# Shaping an antibody interface for an N-acetyltransferase

The target is an N-acetyltransferase, or possibly one domain of it: MQVKQETNEDEGVFFLEENGQRLGEMRYALIDGNEMEIYHTEVAEDQQGKNLGKELIEAGVNYARKSHFKIVPSCTFARATFARNKDYRDVLA

The starting antibody Fv, with its heavy (HC) and light (LC) chains each numbered sequentially: VH: QVQLVQSGAEVKKPGASVKVSCKAFGYTFISAHIHWVRQAPGQGLEWVGWIHAVTGFPNYAQKFQGRVTMTRDTSISTAYMELSRLRSDDTAVYYCARADIYDWSFDIWGQGTMVTVSS VL: DIQMTQSPSSVSASVGDRVTIACRASESIPELLNWYQQRPGKAPQLLIYAASKLHSGVPSRFSGSGSGTDFTLTINSLQPEDFATYYCQQYHKEPLTFGGGTKLEIK

The two are predicted to dock like this:
Amino acid sequence: MQVKQETNEDEGVFFLEENGQRLGEMRYALIDGNEMEIYHTEVAEDQQGKNLGKELIEAGVNYARKSHFKIVPSCTFARATFARNKDYRDVLA
Amino acid sequence: QVQLVQSGAEVKKPGASVKVSCKAFGYTFISAHIHWVRQAPGQGLEWVGWIHAVTGFPNYAQKFQGRVTMTRDTSISTAYMELSRLRSDDTAVYYCARADIYDWSFDIWGQGTMVTVSS
Amino acid sequence: DIQMTQSPSSVSASVGDRVTIACRASESIPELLNWYQQRPGKAPQLLIYAASKLHSGVPSRFSGSGSGTDFTLTINSLQPEDFATYYCQQYHKEPLTFGGGTKLEIK
Repeated sequence: MQVKQETNEDEGVFFLEENGQRLGEMRYALIDGNEMEIYHTEVAEDQQGKNLGKELIEAGVNYARKSHFKIVPSCTFARATFARNKDYRDVLA
Repeated sequence: QVQLVQSGAEVKKPGASVKVSCKAFGYTFISAHIHWVRQAPGQGLEWVGWIHAVTGFPNYAQKFQGRVTMTRDTSISTAYMELSRLRSDDTAVYYCARADIYDWSFDIWGQGTMVTVSS
Repeated sequence: DIQMTQSPSSVSASVGDRVTIACRASESIPELLNWYQQRPGKAPQLLIYAASKLHSGVPSRFSGSGSGTDFTLTINSLQPEDFATYYCQQYHKEPLTFGGGTKLEIK
């Protein structure tokens, strides 16, 4: 199961799906100053505890590194993940 | 000066809907997000949800999921909250508030809109 | 949901007193806590953000401290305009939740 990405101008979504069903997603918007705001992270209830939320965040972090963005974690899961993971501080706005 | 101005008080019957508006002045509307918070008479504060000003994506407290709709119109710097299937325990002052995107502090609040639900 | 418990629910104090208000979270919320003041008939106003940082324009007699689950708001040298209800608010997890409030009355 691979994290996929869809983009539309200054918005995008990272997501995981299996058999056509979306199991988790992370929504972002690109804002001024080359910042990437993560404003929604959702994992299906039956997928809780499988670390899918962290996989989505990590995909976003890798994308921000490659694109030279800084991340603004605006959803609760993203805020908690960045607070706990010193390895992501290089892209933290 | 920075302010949020809300629509006027509403009196509704159970089962009806209400739509409260919140117009922003003095700042770039899409630079911050709008949260909705309510306060029943003599009670504390209860968060209803927030809307992403740029994308229009709403996030609702689970308690209100299915009854609340949050929208915004960036061309007139206005956010809206609509609450349906009103009950008497929805009687409250409804506030909109501007939230800082980094620390979710509500630094500017609307004046509040009293919604009274009575039969 | 994260429950925020404030104590005391009310307090009477005199001008010049030092007042401390406590806020306890039902689970750890690192420093993701804000404090508000609400005067009768008015909307709340931000006092403290990120547990300890003073909002612009707020008098220096207000201070916040704490992390994890236990937080305090302190008012040094209480003034007549400080008569209000005070709320803590966490933003660690949705739904965002507020404490039940502490009503401060001037003797």

Every structure and change in binding described here is a prediction, not a measurement.

## CDR-H2 and the target's strands

Round 1. Should HC F57L, in CDR-H2, be considered a gain-of-binding replacement?

Result: No, predicted binding falls sharply. The phenylalanine lies against target R27, Y39 and H40, while the leucine variant cannot be placed reliably. A flat aromatic ring probably suits these broad side chains better.

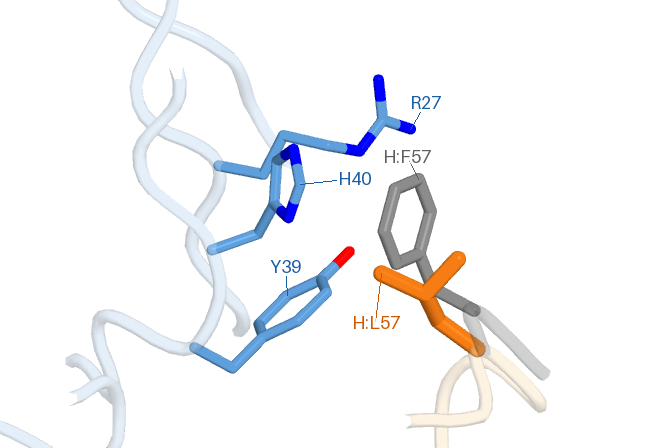
HC F57L, with the old side chain gray, the new one orange, and target R27, Y39 and H40 blue. These views use one predicted model apiece and draw its polar contacts as dashes; the text follows the consensus of the predictions, so the two can differ.

Round 2. Do HC F57N, HC Y102W and LC E94H together affect binding?

Result: They seem to: modelled binding weakens greatly. Beforehand, HC F57 covers its strand patch, Y102 in CDR-H3 hydrogen-bonds to target E35 and touches V72, and E94 in CDR-L3 meets target T76. The variant's placement is uncertain, and no single replacement can be blamed.

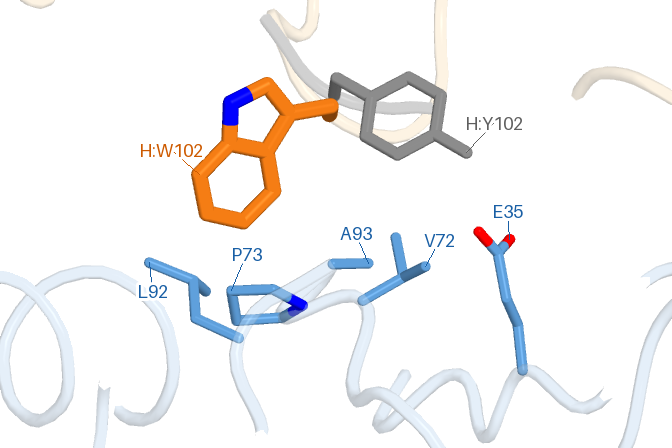
HC Y102W, overlaid on the earlier pose, with target E35, V72, P73, L92 and A93.

## Around the target's helix

Round 3. Would HC V54R, HC W104M and LC H92Y hurt how the antibody sticks?

Result: No, they should help, actually. In CDR-H2, R54 forms a salt bridge with target D10, where valine had no lasting contact. In CDR-H3, M104 keeps tryptophan's contacts with target S74 and R79. In CDR-L3, histidine only grazed the target, whereas Y92 rests against A80 and R84, hydrogen-bonds to R84 and makes a backbone hydrogen bond with T76. Any could contribute, and all three enter the working design.

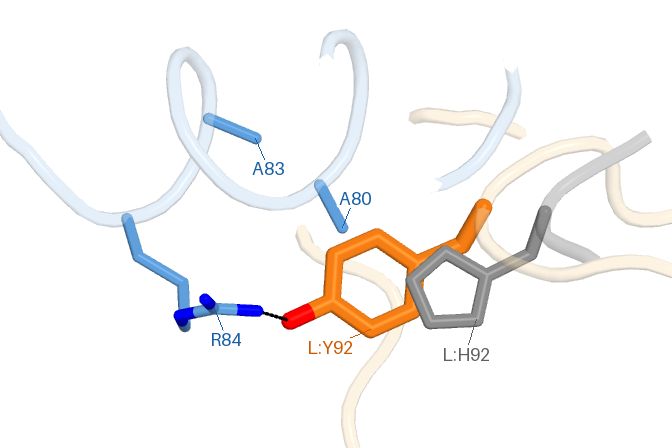
LC H92Y beside target A80, A83 and R84.

Round 4. Judge LC P30L, in CDR-L1: does binding drop?

Result: No, it is predicted to climb, and the replacement stays. Both residues touch target A83. HC M104 gains contact with target T76, while LC Y91 and E94 lose backbone hydrogen bonds to the helix. Leucine may fit the small, nonpolar alanine better, but the contacts offer no clear explanation.

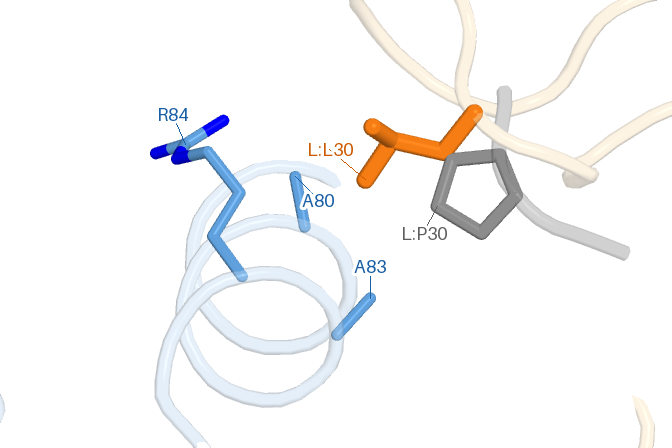
LC P30L beside target A80, A83 and R84.

## The region around target E37

Round 5. Does HC H33P, in CDR-H1, count as a gain-of-binding replacement?

Result: Yes, it gains predicted binding and joins the working design. Histidine's hydrogen bond to target E37 disappears, proline makes no consistent contact, and HC R54 loses its salt bridge. However, HC I101 and M104 gain packing against target S74, so the benefit may come indirectly, through how CDR-H3 settles.

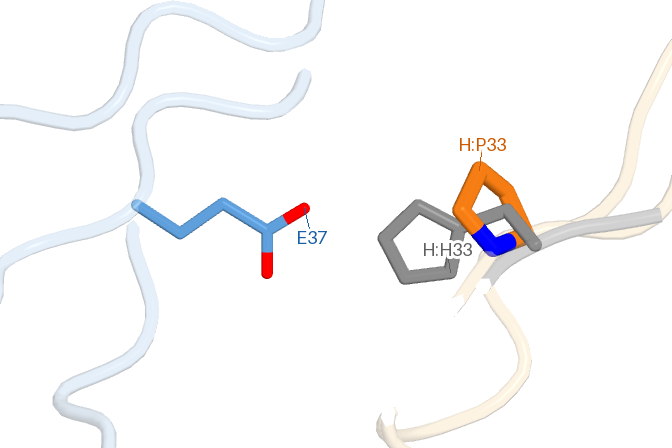
HC H33P near target E37.

Round 6. Does combining HC H52N, LC L30D and LC K93Y change binding?

Result: It seems to: computed binding is far weaker. In CDR-H2, N52 keeps histidine's hydrogen bond to target E37 but loses its packing against E37 and Y39. LC D30 leaves target A83, and position 93 in CDR-L3 still only skims the surface. The antibody also shifts, and HC Y102 loses its hydrogen bond to target E35. The causes cannot be separated here.

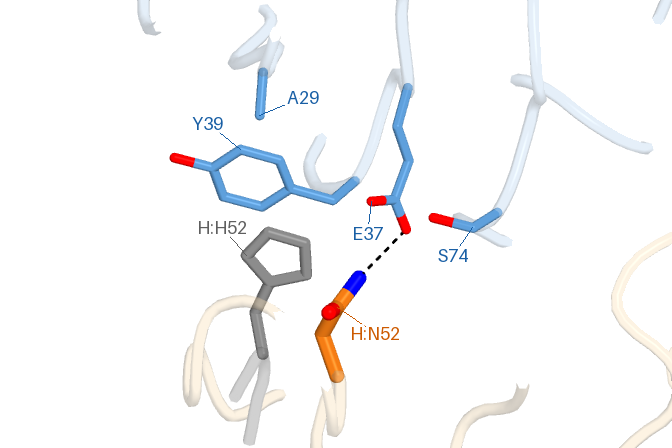
HC H52N with target A29, E37, Y39 and S74.

## Across the strands and helix

Round 7. Would HC Y102G, HC M104V and LC Y92W hurt the antibody's hold?

Result: Yes, they are predicted to hurt badly. Glycine keeps a backbone hydrogen bond to target R79 but gives up E35 and V72. Valine merely brushes R79, where methionine spanned target S74, C75, T76 and R79. Tryptophan covers target A80 and R84 without tyrosine's hydrogen bond. Shrinking the CDR-H3 side chains plausibly contributes.

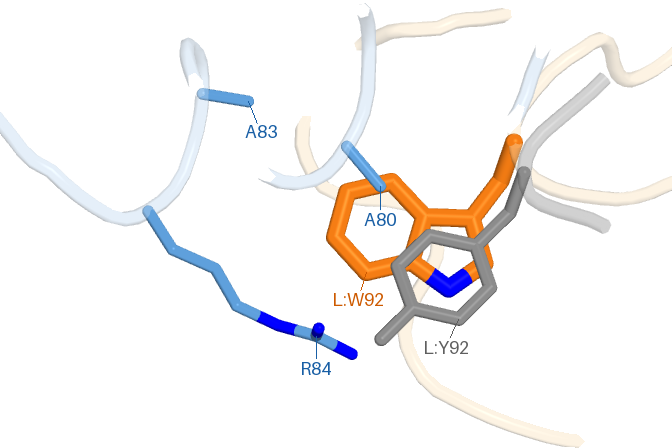
LC Y92W with target A80, A83 and R84.

Round 8. Consider HC T55S, HC Y102F and LC Y91F: does binding drop?

Result: Yes, it drops steeply in the model. Serine, lacking threonine's methyl, loosens CDR-H2's contact with target E11 and Y39. Without a hydroxyl, HC F102 keeps target V72 but cannot hydrogen-bond to E35. In CDR-L3, F91 meets target T76 instead of R79. These small subtractions may add up.

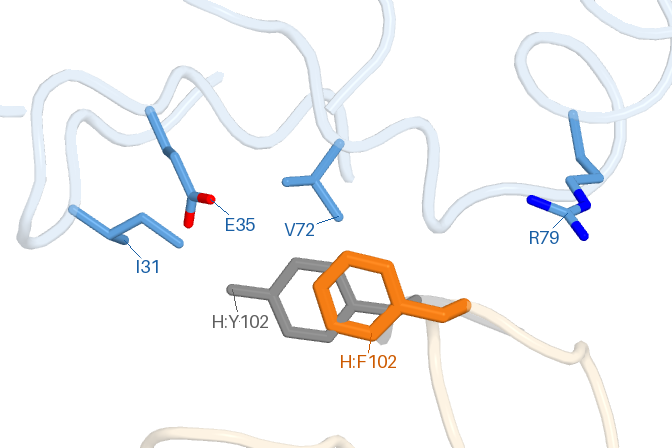
HC Y102F with target I31, E35, V72 and R79.

Round 9. Should HC W50M, HC F57S and LC Y92W be considered a gain-of-binding combination?

Result: No, a large loss is predicted. In CDR-H2, M50 gives up tryptophan's contact with target Y39, and S57 scarcely reaches the patch phenylalanine covered. LC W92 again lacks the hydrogen bond to target R84. This round alone cannot say which loss matters.

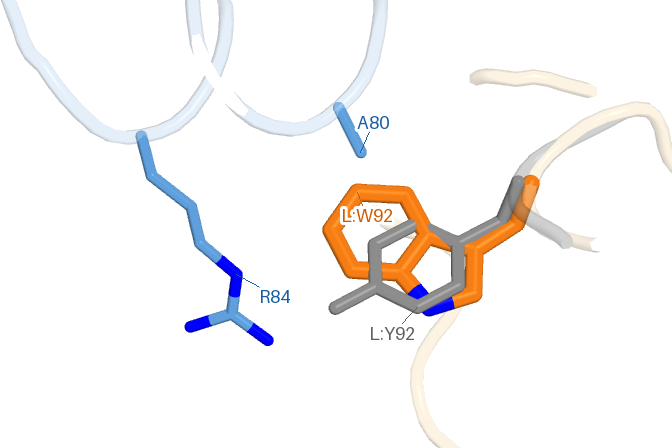
LC Y92W next to target A80 and R84.

## The CDR-H3 loop

Round 10. Does HC M104D affect how the antibody binds?

Result: It seems to: predicted binding weakens severely. Aspartate forms a salt bridge with target R79 but surrenders methionine's packing along S74, C75, T76 and R79. The charge pair probably cannot repay both the lost packing and the cost of stripping water from a carboxylate.

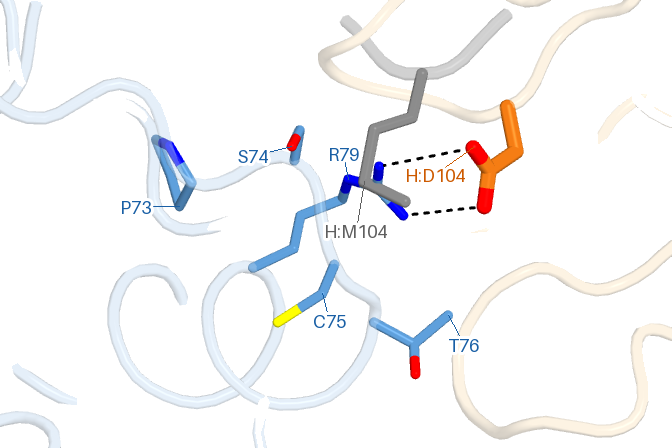
HC M104D with target P73, S74, C75, T76 and R79.

Round 11. Would HC I101W hurt binding?

Result: Yes, it is expected to hurt a great deal. Isoleucine nestles against target E37, V72 and S74, and the tryptophan variant yields no dependable bound arrangement. The larger side chain may simply not fit.

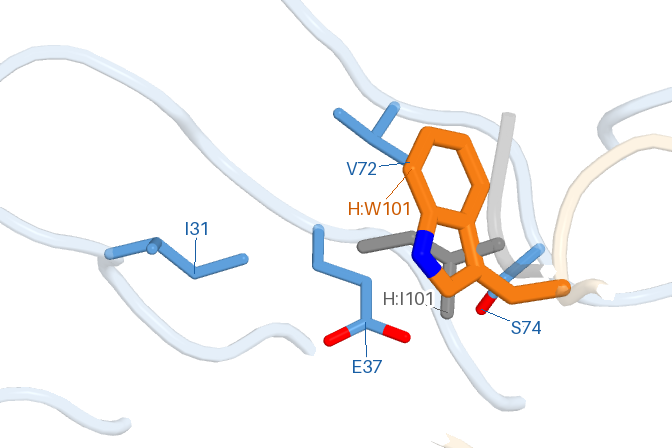
HC I101W with target I31, E37, V72 and S74.

## The CDR-H2 and CDR-L3 contacts

Round 12. Judge HC H52N alone: does binding drop?

Result: Yes, modelled binding drops sharply. Asparagine still hydrogen-bonds to target E37 and touches Y39, but no longer packs against E37, and HC I101 and M104 lose target S74. Histidine's ring therefore seems to matter beyond its hydrogen bond, which could help explain round 6.

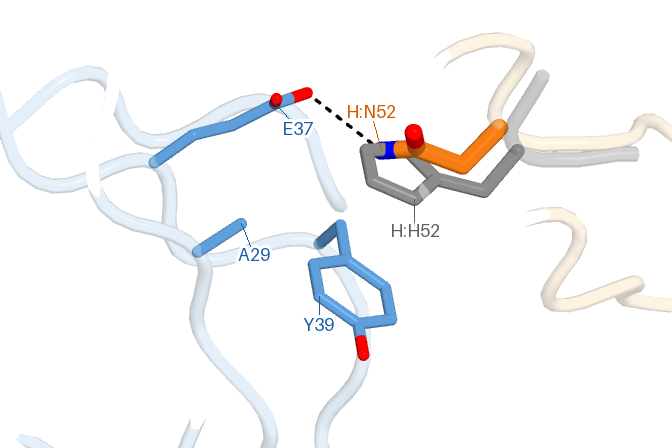
HC H52N beside target A29, E37 and Y39.

Round 13. Do HC R54T, HC F57W and LC Y91Q make a gain-of-binding variant?

Result: No, it loses predicted binding. HC W57 preserves phenylalanine's contacts and adds a hydrogen bond to target H40. But HC T54 gives up arginine's contact with target I31, and LC Q91 leaves target R79. Those losses may outweigh anything tryptophan offers.

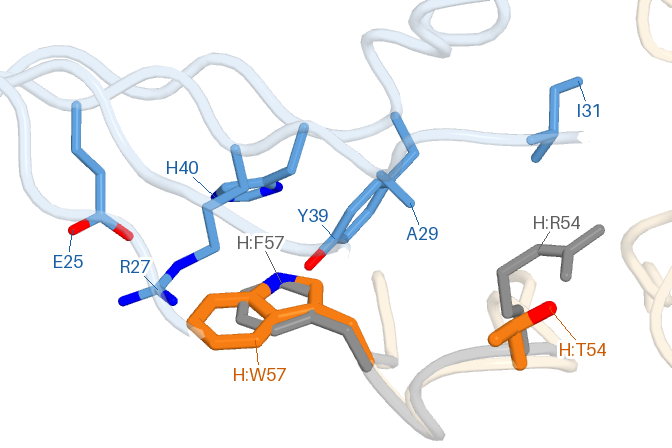
HC F57W and R54T with target E25, R27, A29, I31, Y39 and H40.

Round 14. Does LC Y91G make a difference to binding?

Result: It seems to: computed binding is much weaker. Glycine trades tyrosine's packing against target R79 for a backbone hydrogen bond. Polar contacts appear elsewhere, including HC R54's salt bridge to target D10, but HC H52, I101 and Y102 each lose some packing. Close fit apparently counts for more here.

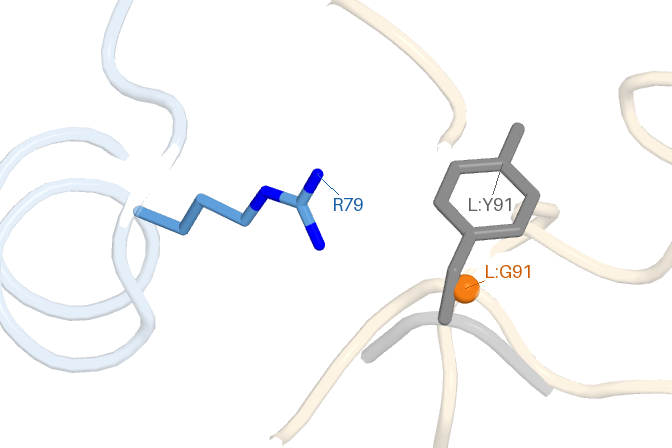
LC Y91G near target R79, with the earlier antibody overlaid on the new pose.

Round 15. Would HC W50M alone hurt how the antibody sticks?

Result: No, it is predicted to help, and it is kept. Tryptophan touched target Y39, methionine has no regular target partner, and LC L30 loses target A83, so the contacts do not explain the gain. Round 9's loss thus probably comes from its other replacements, or from the combination.

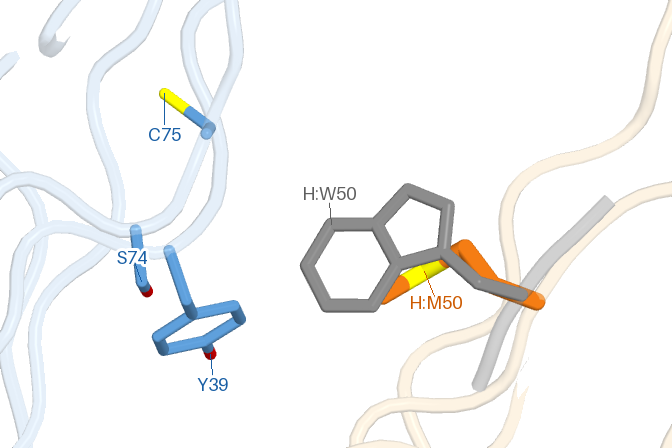
HC W50M with target Y39, S74 and C75.

## The whole interface

The best design carries HC H33P, W50M, V54R and W104M with LC P30L and H92Y. It is predicted to bind far better than the start, through a confidently modelled interface.

Its sequence: VH: QVQLVQSGAEVKKPGASVKVSCKAFGYTFISAPIHWVRQAPGQGLEWVGMIHARTGFPNYAQKFQGRVTMTRDTSISTAYMELSRLRSDDTAVYYCARADIYDMSFDIWGQGTMVTVSS VL: DIQMTQSPSSVSASVGDRVTIACRASESILELLNWYQQRPGKAPQLLIYAASKLHSGVPSRFSGSGSGTDFTLTINSLQPEDFATYYCQQYYKEPLTFGGGTKLEIK

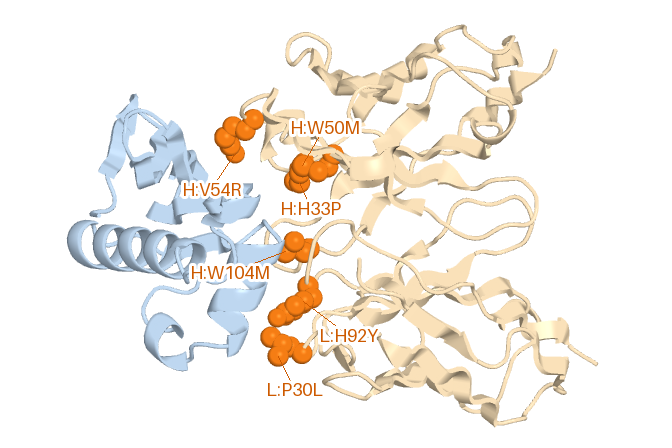
The final complex, with the target pale blue, the antibody pale orange and the side chains that differ from the start as orange spheres.

Along the target's strands, the predictions favor rings: histidine at HC 52 against E37 and Y39, and phenylalanine at HC 57 against R27, Y39 and H40. CDR-H3 bridges strands and helix, with isoleucine preferred over tryptophan at HC 101 and flexible, uncharged methionine over aspartate at HC 104. On the helix, tyrosine at LC 91 covers target R79.

Evidence from combined replacements also points to hydrogen-bonding tyrosines at HC 102 and LC 92, for target E35 and R84 respectively, and to arginine and threonine at HC 54 and 55. Proline at HC 33, methionine at HC 50 and leucine at LC 30 are favored despite ending without steady target contacts.

The predictions argue against shrinking the rings at HC 52, HC 57 and LC 91, crowding HC 101, or exchanging broad packing for a salt bridge or hydrogen bond.